# Side-chain edits in a minibinder against a Sulfitobacter tyrosine protein phosphatase

The starting design is a 66-residue minibinder that lays two helices against a tyrosine protein phosphatase from Sulfitobacter. Every structure and binding effect described here is predicted by computation, not measured.

Target sequence: MPERFLIAADLPGQLTIMPCPTGEDLPDQFETFAQAGITRIISMLAPDEAALLGVASEAALCAKAGMVFENHPIVDFGLPDETAFRRLVIQIADHLHSGAHVAIHCRAGIGRSGMVASAVLIRLGQTPEQAIEQVSTGRGVSIPDTIEQRQFILNFEK

Starting binder sequence: SDAARAFHAALVKTAEERIPKILKHMERELAELRRVEGPEPDPEKVRSIKRKARVRIEFLLKLVAQ

The two are predicted to dock like this:
């Protein structure tokens, strides 16, 4: 069973982060995500990263399972374009308010996924420290990956 | 198969490239923690930083082992 980490569920929707799905049984894994109630998957992988991890066809896998797929690349260990990132965070928050279960992944489900999930919680009303704490608790390790990524979350304005 | 072996080799190469970066960022986080809290920072925070690096490395090793 693929790993998934529930971050927030006191909403009409739910927010999950996870490592990149991998392995020989990808279609079955994506069916499992859909059966668990996930309706939207958001990948932070760069396209060459997705190919190396074996998920270049993730959009097709999601479509076959009845889930919406979006790819919003952020370089591993890097920072996003601030304007595009804010727009993505607003869109995710809107999906959650509408009842969607949104899953976000990068490679390990810690750094880039941690930034996005934290910013979504800040958008929903948490302080940056509360957001980092909630995402870290849900993931089981401290998030994000780098000092620079942490400072980006601390400076994020809803 | 030849395709499966080539894919596995690409995963090994990815792990060889990423593990040093994971360790570099772990050491930077530990140094920053000592800067903020002094030479004997909260042991639970130290363990958490190290566990994060381990989880990331273990993920890469699992990919290679498949």
């Amino acid at each position: 069973m693929p790993e998934r980490f529930l971050i927030a569920a006191d909403l009409p929707g739910q927010l999950t982060i996870m490592p990149c799905p991998t392995g020989e049984d990808l279609p079955d894994q994506f069916e499992t995500f859909a059966q668990a109630g996930i309706t939207r998957i958001i990948s932070m992988l760069a396209p060459d990263e997705a190919a190396l991890l074996g998920v270049a066809s993730e959009a097709a896998l999601c479509a076959k399972a009845g889930m919406v797929f979006e790819n919003h690349p952020i370089v591993d260990f890097g920072l996003p374009d601030e304007t595009a990132f804010r727009r993505l965070v607003i869109q995710i928050a809107d999906h959650l308010h509408s009842g969607a279960h949104v899953a976000i992944h990068c490679r390990a489900g810690i750094g880039r996924s941690g930034m996005v999930a934290s910013a979504v919680l800040i958008r929903l009303g948490q302080t940056p420290e509360q957001a980092i704490e909630q995402v870290s608790t849900g993931r089981g390790v401290s998030i994000p990956d780098t000092i620079e990524q942490r400072q980006f979350i601390l400076n994020f304005e809803k | 198969s030849d395709a499966a072996r080539a894919f596995h080799a690409a995963l090994v190469k990815t792990a060889e490239e990423r593990i040093p970066k994971i360790l570099k960022h772990m050491e930077r986080e530990l140094a920053e923690l000592r800067r903020v809290e002094g030479p004997e920072p909260d042991p639970e925070k130290v363990r958490s930083i190290k566990r994060k690096a381990r989880v990331r490395i273990e993920f890469l090793l699992k990919l290679v082992a498949q």

On the binder's first helix, Phe7 rests against target Leu52 and Gly54, Lys21 and His25 lean on target Phe77, and Arg18 and Arg28 form salt bridges with target Asp76 and Glu148, respectively. On the second, Arg51 and Lys52 hydrogen-bond to the target backbone, and Arg56 pairs with target Asp76 and Asp145. Binder Val55, Phe59 and Leu63 add a nonpolar stripe along that helix.

Each design below is compared with the parent sequence, meaning the best one up to that point.

## His25 to Phe

Changing binder His25 to Phe is predicted to weaken binding. The histidine, on the first helix, lies against target Phe77 and Thr146. Phenylalanine keeps a flat ring but lacks the polar nitrogens. This design cannot be placed reliably on the target, so no new contacts can explain the drop, and the parent sequence stays.

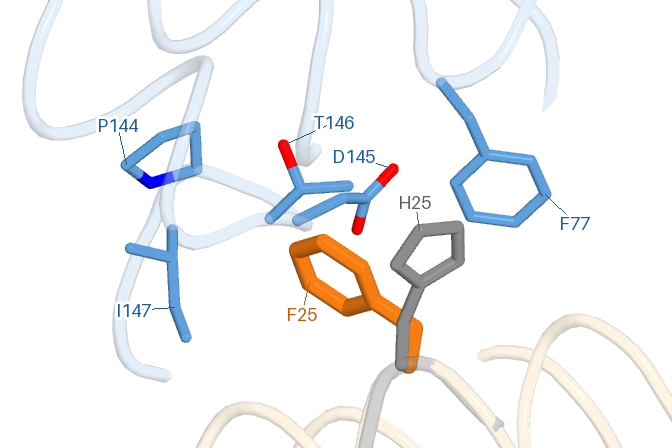
Binder His25 to Phe, overlaid on the parent pose near target Phe77 and Thr146, with the old side chain gray, the new one orange and target residues blue. In every panel, a dashed line is a polar contact in that particular model; a bond that most other predictions lack is treated as absent in the text.

## Arg56 to Tyr

The design with Arg56 to Tyr scores below the parent sequence. Besides pairing with target Asp76 and Asp145, this second-helix arginine touches target Phe77 and Ile110. The tyrosine version has no trustworthy pose, so it is only an inference that a long, rigid phenol suits this site poorly. The edit is dropped.

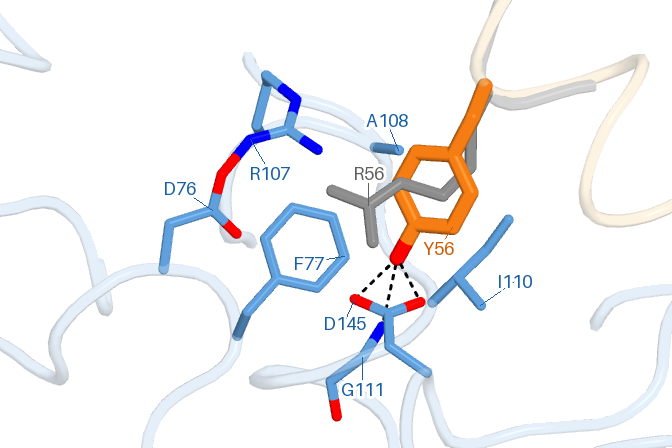
Binder Arg56 to Tyr, among target Asp76, Phe77, Ile110 and Asp145.

## Ser48 to Arg

Ser48 to Arg is predicted to strengthen binding. From its place on the second helix, serine only grazes target Ser142. Arginine settles against that residue and reaches target Glu133 to form a salt bridge, so its length and charge probably both help. Arg48 joins the parent sequence.

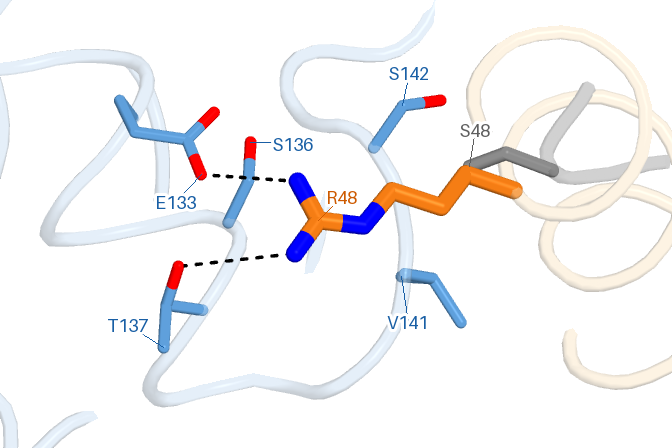
Binder Ser48 to Arg, beside target Glu133 and Ser142.

## Phe7 to Arg

With Phe7 to Arg, the design is far superior by the score. Phenylalanine, early in the first helix, simply rests on target Leu52. Arginine keeps that contact and adds a hydrogen bond to the Leu52 backbone, which a phenyl ring cannot donate and which is a likely source of the gain. Elsewhere, binder Arg18 now touches target Phe77, and binder Arg48 touches target Val141. Arg7 is carried forward.

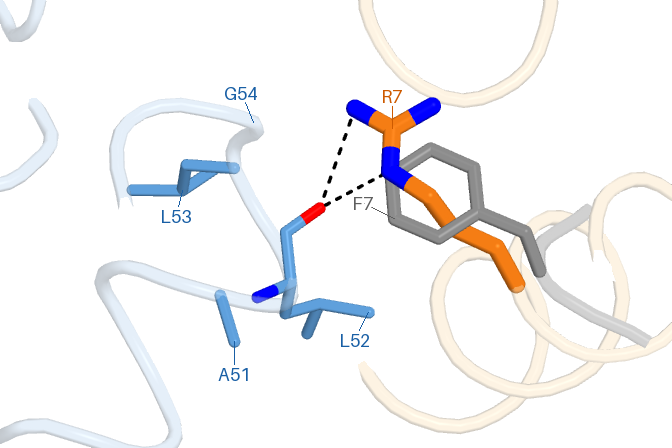
Binder Phe7 to Arg, along target Ala51 through Gly54.

## His25 to Phe, alongside Arg7 and Arg48

In the updated parent sequence, His25 to Phe is predicted to weaken binding greatly. Phenylalanine meets target Phe77 and Thr146 just as histidine does, but binder Arg18 and Lys21 both lose contact with Phe77. A salt bridge gained between binder Arg56 and target Asp76 does not compensate. The larger, nonpolar ring may disturb how its neighbours gather around Phe77. His25 stays.

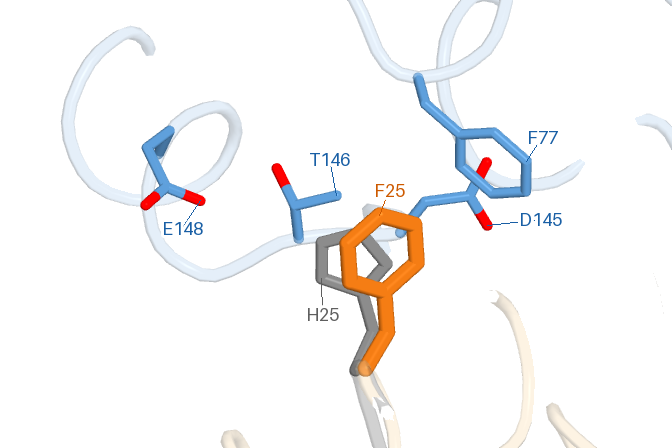
Binder His25 to Phe, near target Phe77, Asp145, Thr146 and Glu148.

## Lys52 to Glu

Lys52 to Glu scores far below the parent sequence. This second-helix lysine runs along target Ile110, Val141 and Ser142 and hydrogen-bonds to the backbone of target Pro144. No dependable pose emerges for glutamate. Its carboxylate cannot donate that bond and would plausibly be repelled by the loop's carbonyl oxygens, and the edit is discarded.

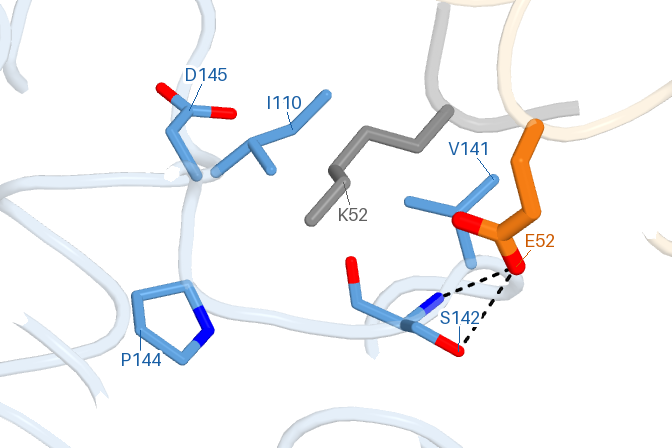
Binder Lys52 to Glu, by target Ile110, Val141, Ser142 and Pro144.

## Arg28 to Glu

Arg28 to Glu leaves predicted binding about the same. The first-helix arginine lies on target Ile147 and pairs with target Glu148, whereas glutamate only brushes Ile147. Binder Arg56 meanwhile gains a salt bridge to target Asp76. Either that offsets the loss or the Glu148 pairing is worth little. The parent sequence keeps Arg28.

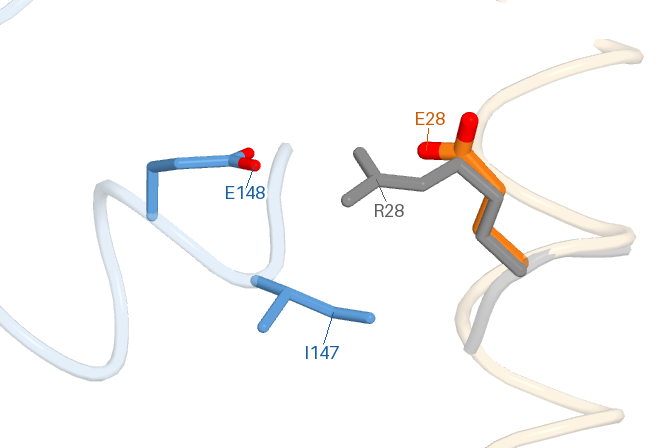
Binder Arg28 to Glu, next to target Ile147 and Glu148.

## Arg56 to His

The Arg56 to His design is superior by the score. In the parent sequence, arginine contacts target Phe77 and Ile110 and forms a salt bridge with target Asp145. Histidine stays against Ile110 and Asp145 and hydrogen-bonds to both Asp145 and target Arg107. Binder Val55 also gains contact with Ile110, and binder Leu60 with Arg107.

A compact ring that can both donate and accept seems well suited to lying between an acid and a base. Tyrosine can do both too, so size and geometry probably matter. His56 is adopted.

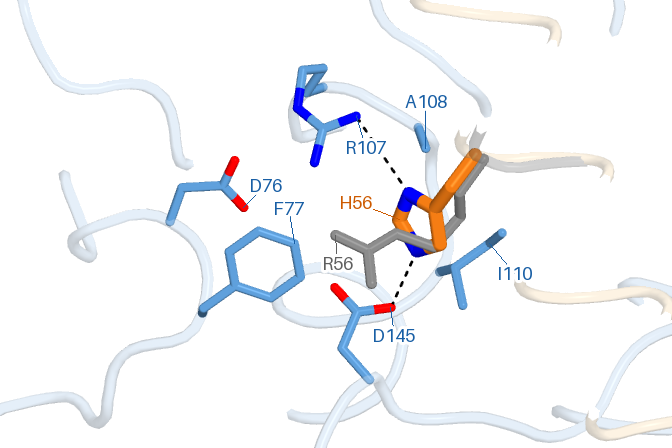
Binder Arg56 to His, among target Arg107, Ile110 and Asp145.

## Arg28 to Met

Arg28 to Met scores about level with the parent sequence. Methionine gives up the salt bridge to target Glu148 and only skims target Ile147. With no contact gained elsewhere, this suggests that the arginine's interactions contribute little. The edit is not kept.

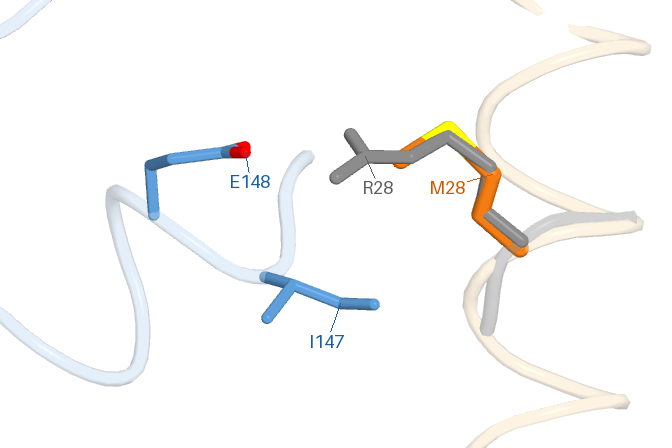
Binder Arg28 to Met, with target Ile147 and Glu148.

## Ile22 to Met

Ile22 to Met makes no clear difference to predicted binding. Isoleucine on the first helix hardly reaches target Phe77, while the longer, flexible methionine lies against it. Binder Lys52 also gains a hydrogen bond to the backbone of target Asp145. The added contacts bring no evident benefit, and Ile22 remains.

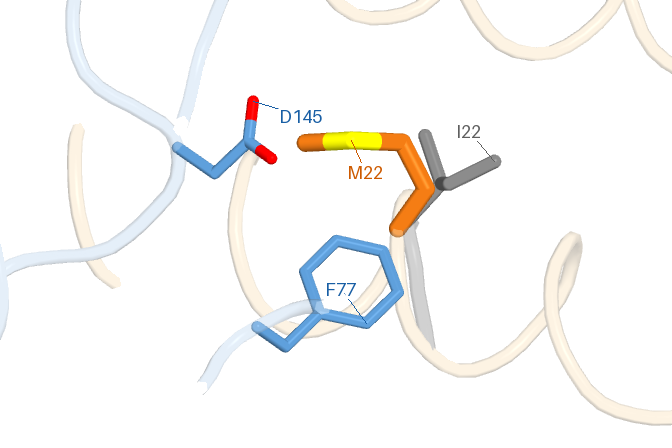
Binder Ile22 to Met, near target Phe77 and Asp145.

## Glu29 to Lys

Glu29 to Lys is far inferior by the score. The first-helix glutamate has only glancing contact with target Ser142, Asp145 and Ile147, and lysine finds no lasting partner. Its neighbours suffer, though: binder His25 loses target Phe77 and Thr146, and binder Arg28 loses target Ile147. Reversing the charge may unsettle how this stretch of helix sits. Glu29 is retained.

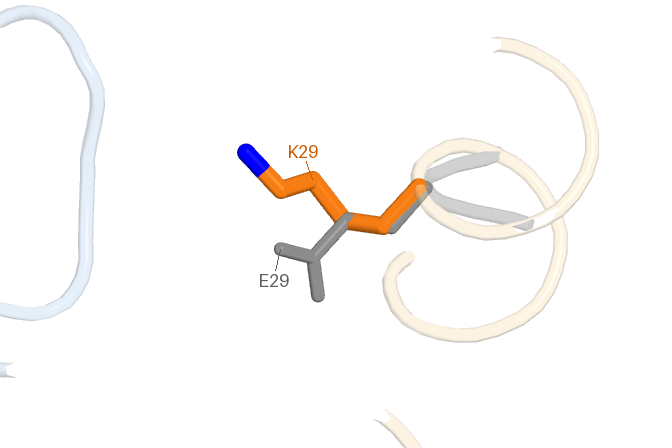
Binder Glu29 to Lys, with the parent binder overlaid on the new pose and no target residue near enough to draw.

## Leu60 to Phe

Leu60 to Phe roughly ties with the parent sequence. Either side chain reaches from the second helix to target Arg107. With the bigger ring, binder Phe59 trades target Pro19 for target Leu53, and binder Leu63 loses Leu53. The packing seems to be rearranged without net gain, so Leu60 stays.

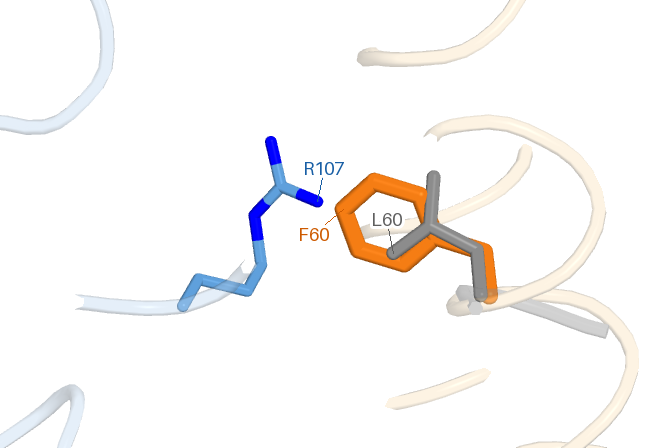
Binder Leu60 to Phe, beside target Arg107.

## Arg18 to Lys

Arg18 to Lys scores above the parent sequence. Both residues form a salt bridge from the first helix to target Asp76 while sitting close to the positive charge of target Arg107. Lysine sheds the arginine's packing against target Asp76 and Phe77, so the contacts alone do not explain the gain. A smaller charged group may simply fit more easily here. Lys18 enters the parent sequence.

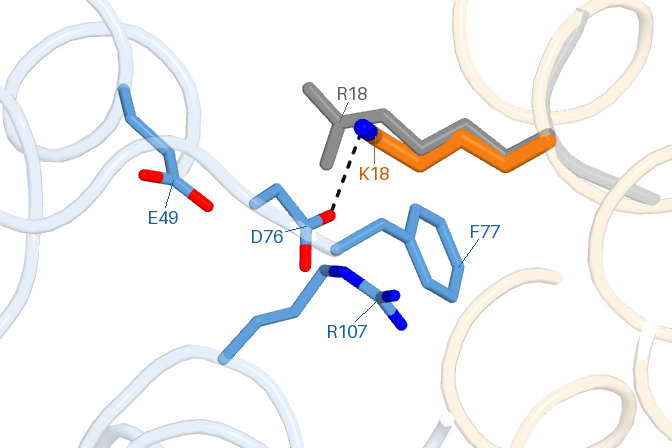
Binder Arg18 to Lys, near target Asp76, Phe77 and Arg107.

## Arg28 to Trp

Arg28 to Trp is predicted to weaken binding sharply. The contacts with target Ile147 and Glu148 vanish, tryptophan makes no stable ones of its own, and the binder shifts, with its Glu32 also leaving Ile147. Since glutamate and methionine are tolerated here, the bulky indole is a likelier cause than the missing salt bridge. The edit is set aside.

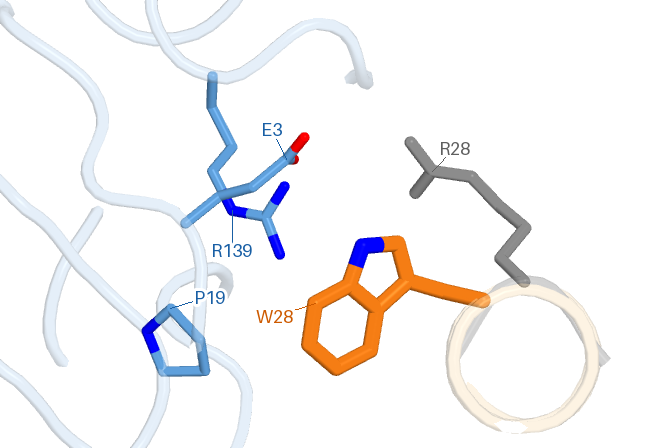
Binder Arg28 to Trp, with the parent binder overlaid on the new pose and target Glu3, Pro19 and Arg139 drawn.

## Arg7 to Tyr

Arg7 to Tyr is about equal by the score. Tyrosine preserves the hydrogen bond to the backbone of target Leu52 and rests against that residue. Binder Ile22 also picks up target Phe77, and binder Phe59 picks up target Thr22. Taken with the phenylalanine result, this suggests that position 7 benefits from a donor and need not be charged. Arg7 remains in place.

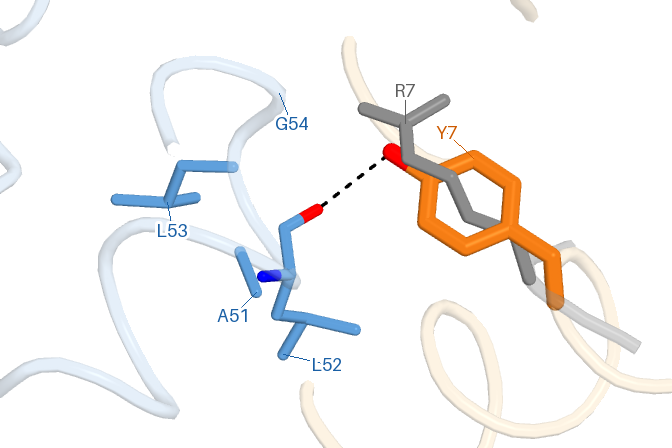
Binder Arg7 to Tyr, along target Ala51, Leu52, Leu53 and Gly54.

## Lys52 to Gln

Predicted binding is essentially unchanged by Lys52 to Gln. Like lysine, glutamine lies along target Ile110 and Val141 and hydrogen-bonds to the backbone of target Ser142 and Pro144. Elsewhere, binder Ile22 meets target Phe77, binder Glu29 bonds to the target Ile147 backbone, and binder Arg48 bonds to target Ser136. The contrast with similarly sized glutamate suggests that a neutral donor suffices where an acid does not. Lys52 is kept.

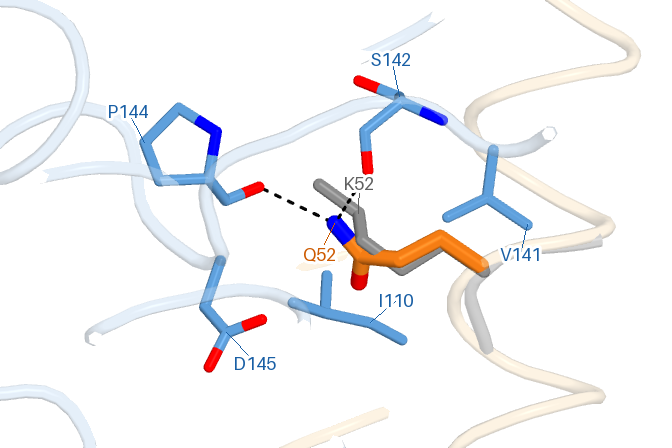
Binder Lys52 to Gln, by target Ile110, Val141, Ser142 and Pro144.

## Val55 to Ala

The Val55 to Ala design scores on a par with the parent sequence. Valine on the second helix sits against target Ile110, which alanine scarcely reaches. Binder Arg51 also loses contact with target Val141, and binder Lys52 loses its bond to the target Ser142 backbone. These contacts appear dispensable here, but the edit offers no advantage and Val55 stays.

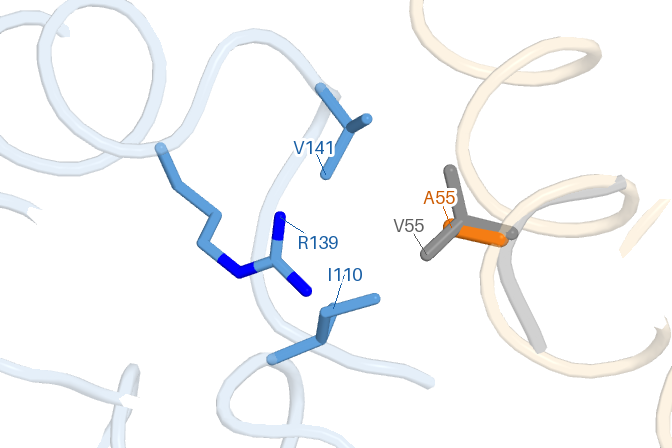
Binder Val55 to Ala, near target Ile110, Arg139 and Val141.

## The resulting design and what the target favors

The best design overall carries Phe7 to Arg, Arg18 to Lys, Ser48 to Arg and Arg56 to His. It scores far above the starting design, and its interface is predicted with confidence.

Final binder sequence: SDAARARHAALVKTAEEKIPKILKHMERELAELRRVEGPEPDPEKVRRIKRKARVHIEFLLKLVAQ

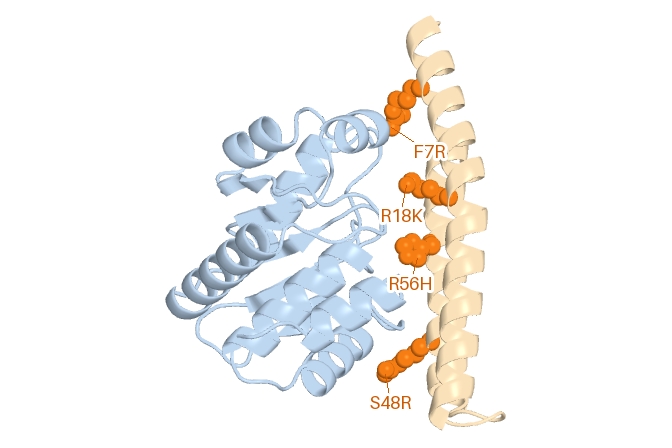
The whole final complex, with the target pale blue, the binder pale orange and the side chains that differ from the start as orange spheres.

The predictions favor polar side chains matched to particular target groups. At binder position 7, that means a donor such as Arg or Tyr that reaches the target Leu52 backbone. At position 52, Lys or Gln serves the backbone of target Ser142 and Pro144. Binder position 48 does better with a long cation reaching target Glu133, position 18 with Lys beside target Asp76, and position 56 with His between target Arg107 and Asp145.

Around these, binder Leu11 and Thr14 cover target Leu52, binder Lys21 and His25 cover target Phe77, and binder Phe59 and Leu63 cover the patch formed by target Pro19, Thr22, Leu53 and Arg107. Of these binder residues, only His25 is tested by an edit. The nonpolar swaps at binder positions 22, 55 and 60 change little, and position 28 accepts flexible side chains whatever their charge.

The predictions disfavor Phe at binder position 25, Trp at 28, Tyr at 56, and charge reversal at 29 or 52. They favor keeping His25 and Glu29, even though Glu29 itself hardly meets the target.